# Design review: a minibinder for the ribosomal N-acetyltransferase YdaF

A helical glutamate is the residue to know first at this site. In the starting pose, more of the binder gathers around it than around any other target residue, and it belongs to a broadly acidic surface that borders a nonpolar, aromatic patch. The target is the bacterial ribosomal N-acetyltransferase YdaF, and the binder is a 63-residue minibinder. All structures and outcomes here are computed; none has been measured.

Target sequence: MVIHTERLTLRPWRETDAASLFTYASDPDVGPAAGWPPHRSIDESREIIRTVFSAPHTFAVCLAGTDESVGSIGLMPPRCETSRQGDGSELEVGYWIAKPFWGRGFAPEAVRAMQRYAFETLGCKALWCGYYEGNNKSLRVQQKCGFAPHHVERDVPCELMDDVRTECFTYLTREDWCGRAEGER

Starting binder sequence: LEEKIKKLKDKSIEELQAYINELVEMFSAGEGKARDTRKLIFAAKQEAKRRGKTIELYRLYYN

In silico complex, binder last:
Amino acid sequence: MVIHTERLTLRPWRETDAASLFTYASDPDVGPAAGWPPHRSIDESREIIRTVFSAPHTFAVCLAGTDESVGSIGLMPPRCETSRQGDGSELEVGYWIAKPFWGRGFAPEAVRAMQRYAFETLGCKALWCGYYEGNNKSLRVQQKCGFAPHHVERDVPCELMDDVRTECFTYLTREDWCGRAEGER
Amino acid sequence: LEEKIKKLKDKSIEELQAYINELVEMFSAGEGKARDTRKLIFAAKQEAKRRGKTIELYRLYYN
């Protein structure tokens, strides 16, 4: 499955992406804010591609002109409890963009494409997204893409970082997504 | 949940790793209560750490 936007290609991860992944995911400013530690080697990045990024609905965010992977985006089971959890009608969006590419609107562009995929192709009834308290960049992206505040969970384990955080969850129904302006979808 | 956390001290390191792998698979599949599963993963990792052992988690969270 390949998804094209104005400036991006969302495609399955390849093990040959490992060097690019390591270059960007080793930056301590990227992963820890999203709850995962910097990658420690190309071999670790390759293993993560094989075992984690191989999950359904997980895409490398690539520059359309070069096909270089500069981030990741995917849909997963929601981390919070929902009345629809386990039936596949609601999913959670997770994403990151490499630091050199921040401030160019790539994250909202990728998220909007993922919303369309989830609502139109997968038939999701709603999408979740979350951010840890203080991650204002992620909050900004979620607001731009129409996610509204839903609830806050305190004392949530951040297993990969061995700490405990406050997690803010946002939510977007199919109905609300369908009601957004054409250029916002 | 508390009873399962309490019993983690009774597991060998090998049993803790197998348990964590099972919990990660459950979580990734959307099975069970998400919060309880995450708490168990965290507690099992902390128990290994208490024994001076490191257990690697290879699932990444995107935000």

That glutamate is the target's Glu159. The binder's third helix faces it with Arg38, Ile41, Phe42 and Lys45, while Arg35 pairs with target Glu153. The binder's closing loop, residues 57 to 63, lies over target Trp36, Ile48, Phe53, Met76 and Leu160. Each step below is compared with the reference, meaning the best-predicted design up to that point.

1. The entry for the Tyr62 to Met variant has the predicted verdict of equivalent binder, so the reference stays. Tyr62, in the closing loop, lies against target Phe53, Ser72, Met76, Gly94, Tyr95 and Trp96. Met62 keeps Met76 and adds Thr58 and Gly74. Nearby, Asn63 loses side-chain hydrogen bonds to Arg79 and to the backbone of Gly130. Methionine is also large and nonpolar, which probably lets it stand in for the tyrosine.

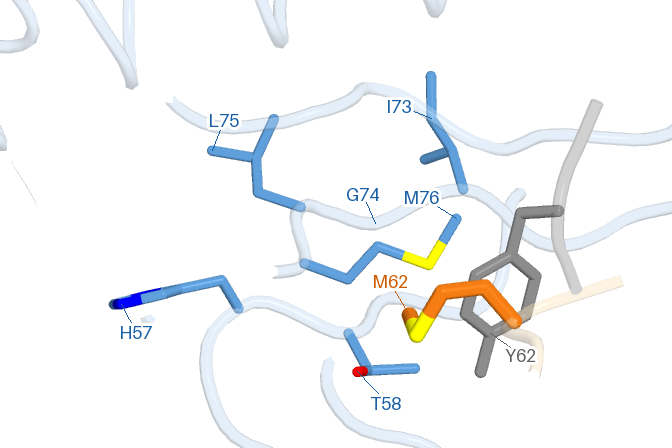
Tyr62 to Met, with the old side chain in gray, the new one in orange and target residues His57, Thr58, Ile73, Gly74, Leu75 and Met76 in blue. The close-ups each come from a single predicted structure, whose polar contacts are dashed; only those that persist from model to model count as bonds in the text.

2. I'd call the combination of Ala34 to Glu, Arg38 to Lys and Lys39 to Arg a clear loser for binding the target, as predicted; the reference stays. All three sit on helix 3. In the reference, the backbone of Ala34 hydrogen-bonds to target Glu81, Arg38 forms salt bridges with Glu159 and Glu167, and Lys39 only grazes Pro157. The variant's pose is too uncertain to read new contacts. A glutamate at 34 may be repelled by Glu81, but the step cannot separate the three substitutions.

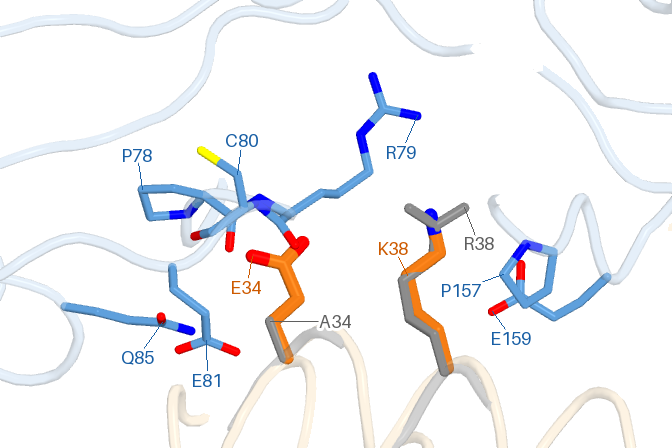
Ala34 to Glu and Arg38 to Lys, near target residues Pro78, Arg79, Cys80, Glu81, Gln85, Pro157 and Glu159.

3. This binder carrying Phe27 to Trp, Arg35 to Tyr and Gln46 to His is predicted to underperform the reference, which stays. Phe27, on helix 2, rests on target Arg79. On helix 3, Arg35 pairs with Glu153 and Gln46 hydrogen-bonds to Asp162. The new contacts cannot be read with confidence. Tyrosine at 35 gives up the positive charge facing Glu153, a plausible cost, though the three substitutions are not told apart.

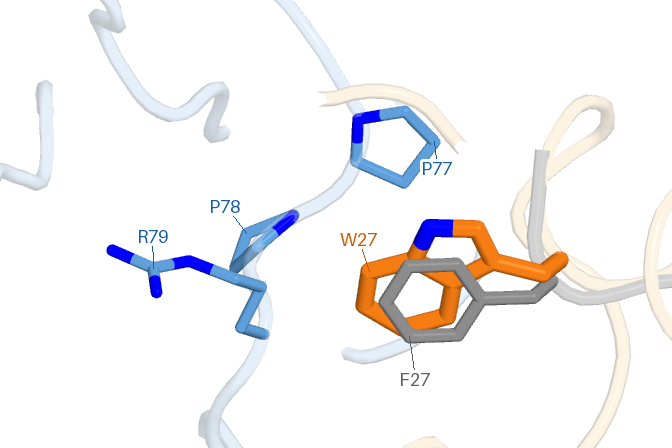
Phe27 to Trp, near target residues Pro77, Pro78 and Arg79.

4. The entry for the Lys33 to Ser variant reads, as a prediction, equivalent binder; the reference stays. Lys33 is in the loop before helix 3, at the fringe of target Glu81. Ser33 forms a hydrogen bond with Glu81. That bond may simply replace the lysine's weak attraction to the same acid.

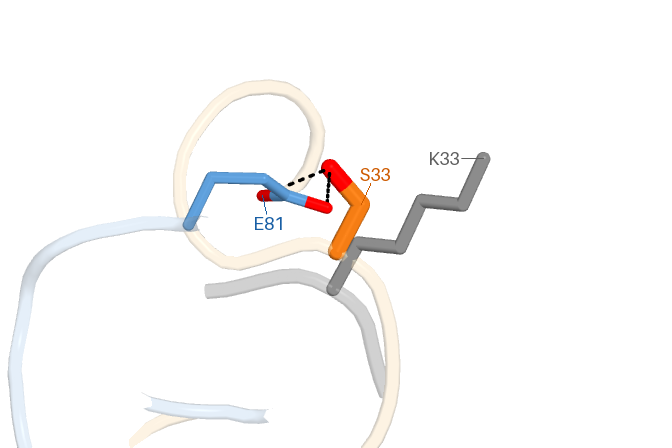
Lys33 to Ser, beside target residue Glu81.

5. I'd call Gly32 to Ala, Ala34 to Tyr and Tyr62 to Asn together a loser for binding the target, on the predicted ranking; the reference stays. Gly32 has no steady contact, Ala34 offers its backbone to target Glu81, and Tyr62 lies among Phe53, Met76, Tyr95 and Trp96. The variant's own contacts are not reliably placed. Asparagine is smaller and more polar than tyrosine, so it probably suits those neighbors less well, but its share of the loss is unknown.

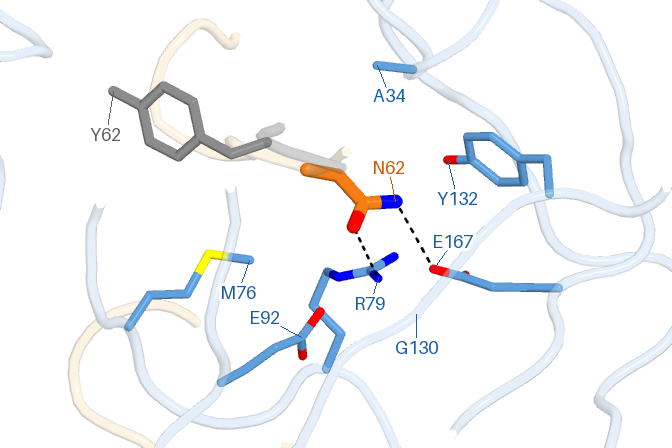
Tyr62 to Asn, near target residues Ala34, Met76, Arg79, Glu92, Gly130, Tyr132 and Glu167.

6. This binder carrying Arg35 to Tyr, Glu56 to Trp and Tyr61 to His is predicted to underperform the reference, which stays. Tyr35 keeps the backbone hydrogen bond to target Glu81 and leans on that residue, but the salt bridge to Glu153 is gone. Trp56 loses Glu56's salt bridge with Arg40. His61 leaves Trp36, Arg79, Glu159 and Leu160 for Val52 and Phe53. The loss of two charge pairs may weigh most, though the step does not isolate it.

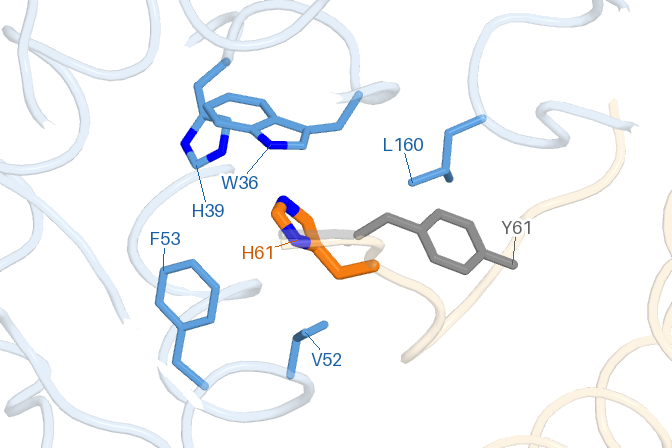
Tyr61 to His, near target residues Trp36, His39, Val52, Phe53 and Leu160.

7. The entry for the Arg59 to Met variant has the predicted verdict of improved binder, and Met59 is carried forward in a new reference. Arg59, in the closing loop, only skims target Val52 and Leu160, whereas Met59 settles against Leu160. Leu60 also gains Val52 and Met76, and Tyr62 gains a hydrogen bond to Ser72; Ala34 loses its backbone bond to Glu81. A nonpolar side chain probably suits Leu160 better than a charged one.

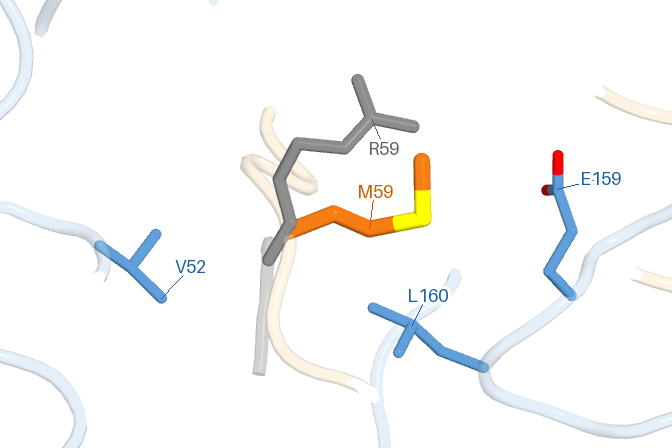
Arg59 to Met, near target residues Val52, Glu159 and Leu160.

8. I'd call Arg38 to Tyr with Tyr62 to Glu a heavy loser for binding the target, as predicted; the reference stays. Arg38 pairs with target Glu159 and Glu167 and hydrogen-bonds to the backbone of Pro157. Tyr62 lies over Ser72, Ile73, Gly94, Tyr95 and Trp96. No new contacts can be trusted. Glutamate would put a charge among mostly nonpolar and aromatic neighbors, a likely penalty, but the two substitutions arrive together.

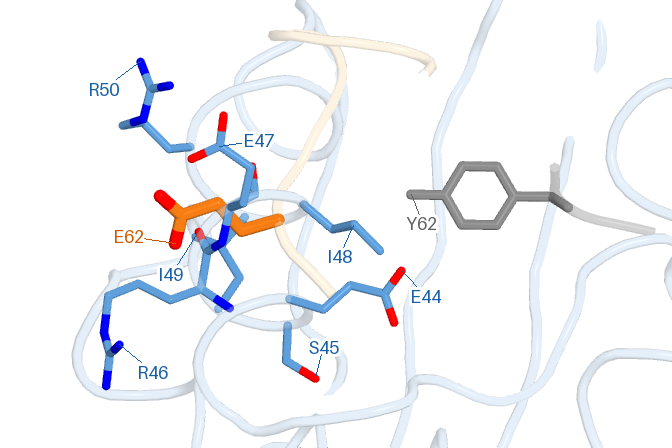
Tyr62 to Glu, with target residues Glu44, Ser45, Arg46, Glu47, Ile48, Ile49 and Arg50.

9. This binder carrying Arg38 to His, Leu57 to Phe and Leu60 to Phe is predicted to outperform the reference, and all three substitutions are carried forward. His38 still hydrogen-bonds to target Glu159 but gives up the salt bridges to Glu159 and Glu167. Phe57 keeps Glu159 and Leu160. Phe60 trades Val52 and Phe53 for Gly74 while holding Met76. Tyr58 gains Glu44, and Tyr61 loses its backbone bond to Trp36. Histidine may ease the crowding of positive charge near Arg79, but the gain belongs to the set.

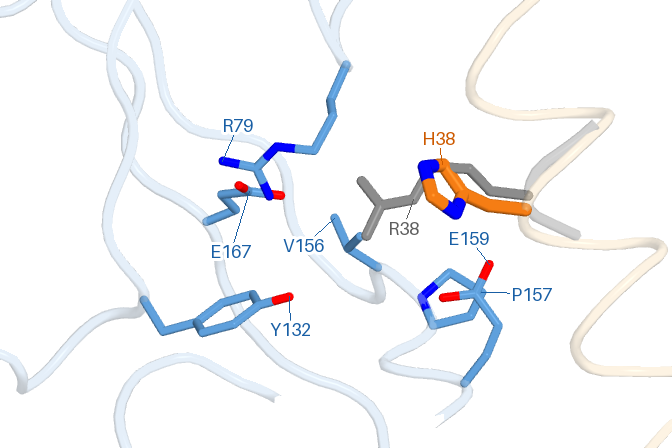
Arg38 to His, near target residues Arg79, Tyr132, Val156, Pro157, Glu159 and Glu167.

10. The entry for the Lys45 to Tyr variant reads, as a prediction, severely impaired binder; the reference stays. On helix 3, Lys45 forms a salt bridge with target Asp162 and a side-chain hydrogen bond to the backbone of Glu159. Tyr45 keeps only contact with Asp162. Lys49 picks up a salt bridge to Asp162, evidently without making up the difference. The likely cause is the loss of a positive charge at 45, where the target is acidic.

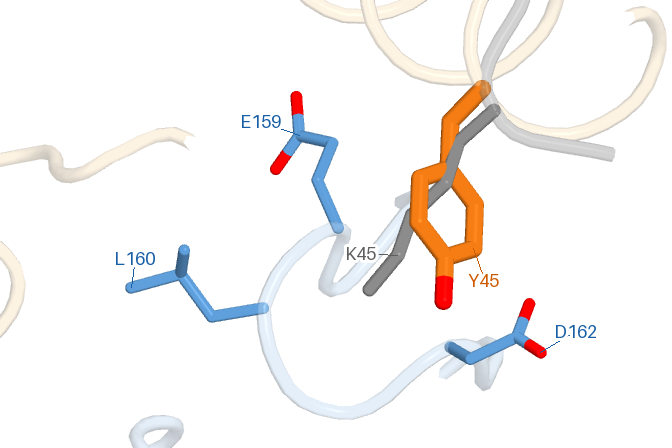
Lys45 to Tyr, near target residues Glu159, Leu160 and Asp162.

11. I'd call Phe27 to Tyr with Phe42 to Lys a heavy loser for binding the target, by prediction; the reference stays. Tyr27 keeps target Arg79. Phe42, on helix 3, covers Pro157, Glu159, Asp162 and Val164, while Lys42 only brushes Pro157, Glu159 and Val164. Arg35 loses its salt bridge to Glu153, and Gln46 its hydrogen bond to Asp162. Lysine lacks phenylalanine's aromatic bulk, a probable part of the loss.

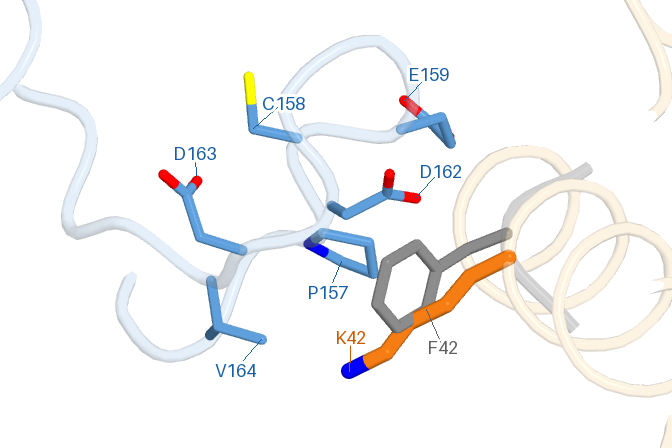
Phe42 to Lys, near target residues Pro157, Cys158, Glu159, Asp162, Asp163 and Val164.

12. This binder carrying Phe42 to Ile, Lys45 to Arg and Tyr58 to Met is predicted to fall far short of the reference, which stays. Phe42 and Lys45 hold the places just described, and Tyr58, in the closing loop, hydrogen-bonds to target Glu44 and rests on Glu47 and Ile48. The variant's contacts are not dependable. Isoleucine is nonpolar but smaller than phenylalanine, so it may cover less; the step cannot say which substitution costs most.

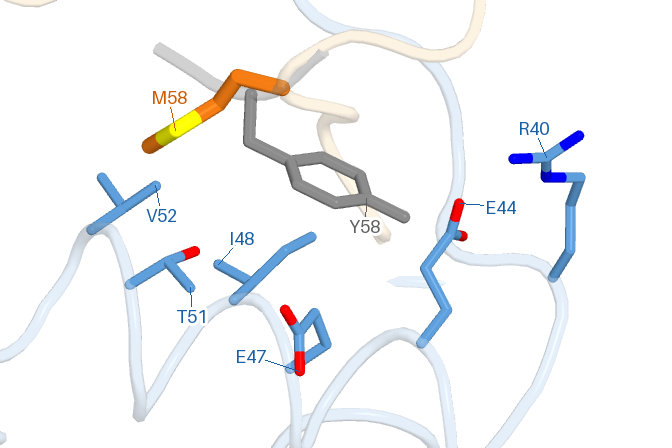
Tyr58 to Met, near target residues Arg40, Glu44, Glu47, Ile48, Thr51 and Val52.

13. The entry for the Ile41 to Tyr, Tyr62 to Phe variant has the predicted verdict of severely impaired binder; the reference stays. Ile41 sits against target Glu159 from helix 3, and Tyr62 now rests on Arg79. The new pose is unclear. Tyrosine is much bulkier than isoleucine and may not fit at 41, but the pairing leaves this unproven.

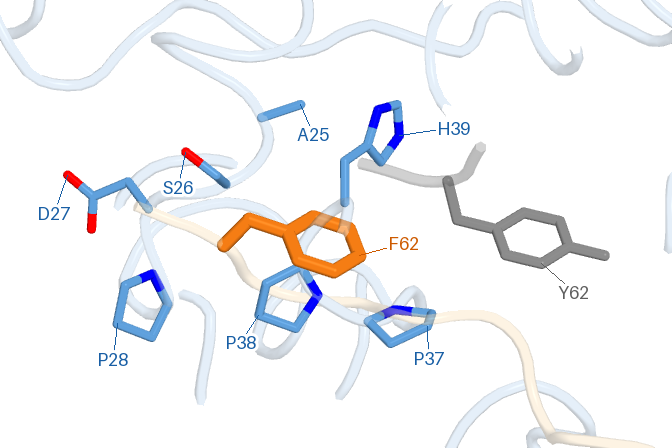
Tyr62 to Phe, with target residues Ala25, Ser26, Asp27, Pro28, Pro37, Pro38 and His39.

14. I'd call Ser28 to Ala with Phe57 to Leu a winner for binding the target, as predicted, and both are carried forward. Position 28, on helix 2, stays at the margin of target Pro77. Leu57, the starting residue restored, keeps Glu159 and Leu160. Phe27 gains Pro78, Tyr58 gains Thr51 and Tyr62 gains Glu92, while Glu56 loses its salt bridge to Arg40. The contacts at the two substituted positions do not explain the gain.

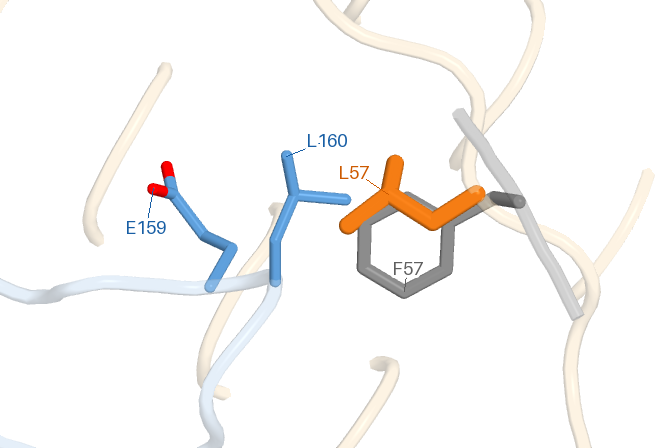
Phe57 to Leu, near target residues Glu159 and Leu160.

15. This binder carrying Lys33 to Asp is predicted to match the reference, which stays. Asp33 has no steady contact, and the backbones of Ala34 and Arg35 lose their hydrogen bonds to target Glu81. Phe60 gains Pro77. Position 33 lies at the edge of the interface, which probably explains why even a reversed charge matters little.

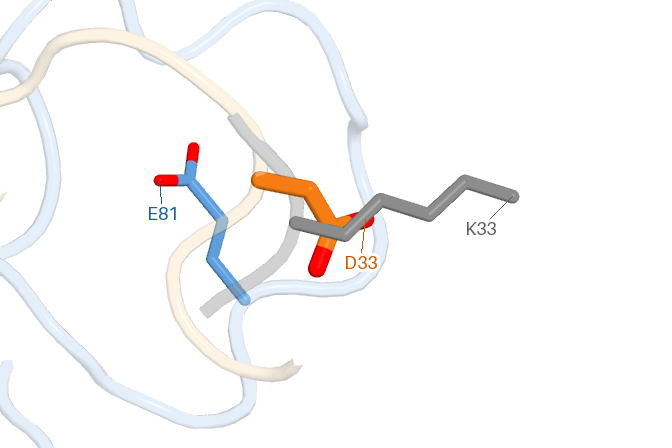
Lys33 to Asp, beside target residue Glu81.

16. The entry for the Leu57 to Trp variant reads, as a prediction, severely impaired binder; the reference stays. Trp57 still meets target Glu159 and Leu160, but Phe27 loses Pro78, and Ala34 and Arg35 lose their backbone bonds to Glu81. Those bonds also vanish with Asp33 at no predicted cost, so they cannot be the whole story. Tryptophan's extra bulk may disturb the fit.

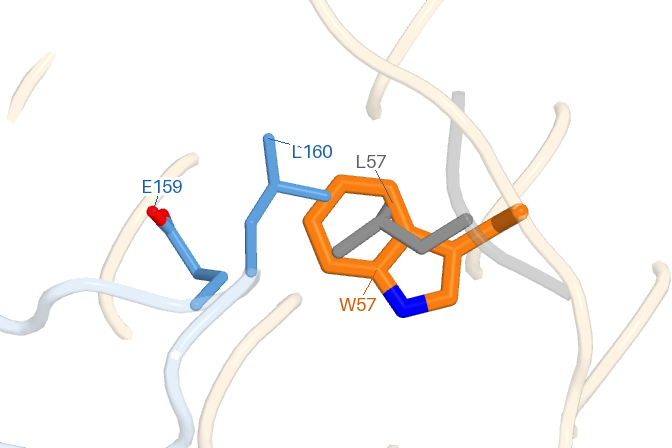
Leu57 to Trp, near target residues Glu159 and Leu160.

The best design overall is the reference set by step 14. It differs from the start by Ser28 to Ala, Arg38 to His, Arg59 to Met and Leu60 to Phe, and is predicted to be far better than the start.

Best binder sequence: LEEKIKKLKDKSIEELQAYINELVEMFAAGEGKARDTHKLIFAAKQEAKRRGKTIELYMFYYN

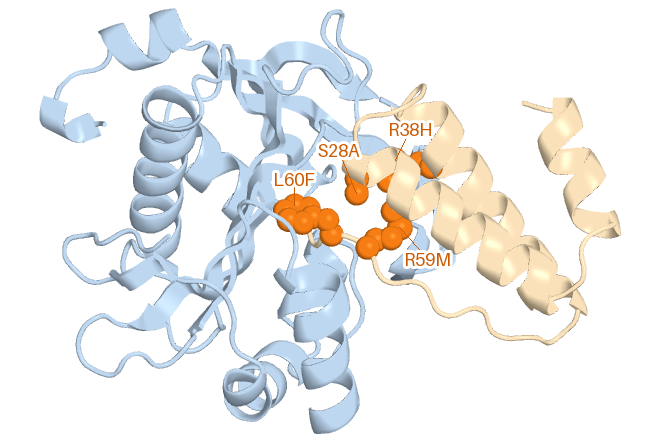
The whole final complex, with the target in pale blue, the binder in pale orange and the side chains that differ from the start as orange spheres.

What this target wants, so far as the predictions show, is a helix that answers its acids and a loop that covers its nonpolar patch. On the helix, Lys45 has the clearest case: losing its positive charge alone is predicted to be very costly, and even arginine appears only in a losing set. Arg35, which pairs with target Glu153 and Glu167 in the best design, should probably stay basic, since both sets with tyrosine there lose. Position 42 seems to want phenylalanine's bulk against Pro157 and Val164, and position 38 accepts histidine beside Glu159, though neither is tested alone.

In the loop, position 59 favors nonpolar methionine over arginine. Position 57 favors leucine; phenylalanine appears in a winning set, but tryptophan alone is predicted to do serious harm. Phenylalanine at 60 comes with a gain it shares. Position 62 tolerates methionine, while asparagine, glutamate and phenylalanine appear there only in losing sets. Position 33 is free to vary. The predictions favor keeping the basic and aromatic anchors of helix 3, keeping the loop nonpolar without oversizing position 57, and treating polar or charged residues at 62 with caution.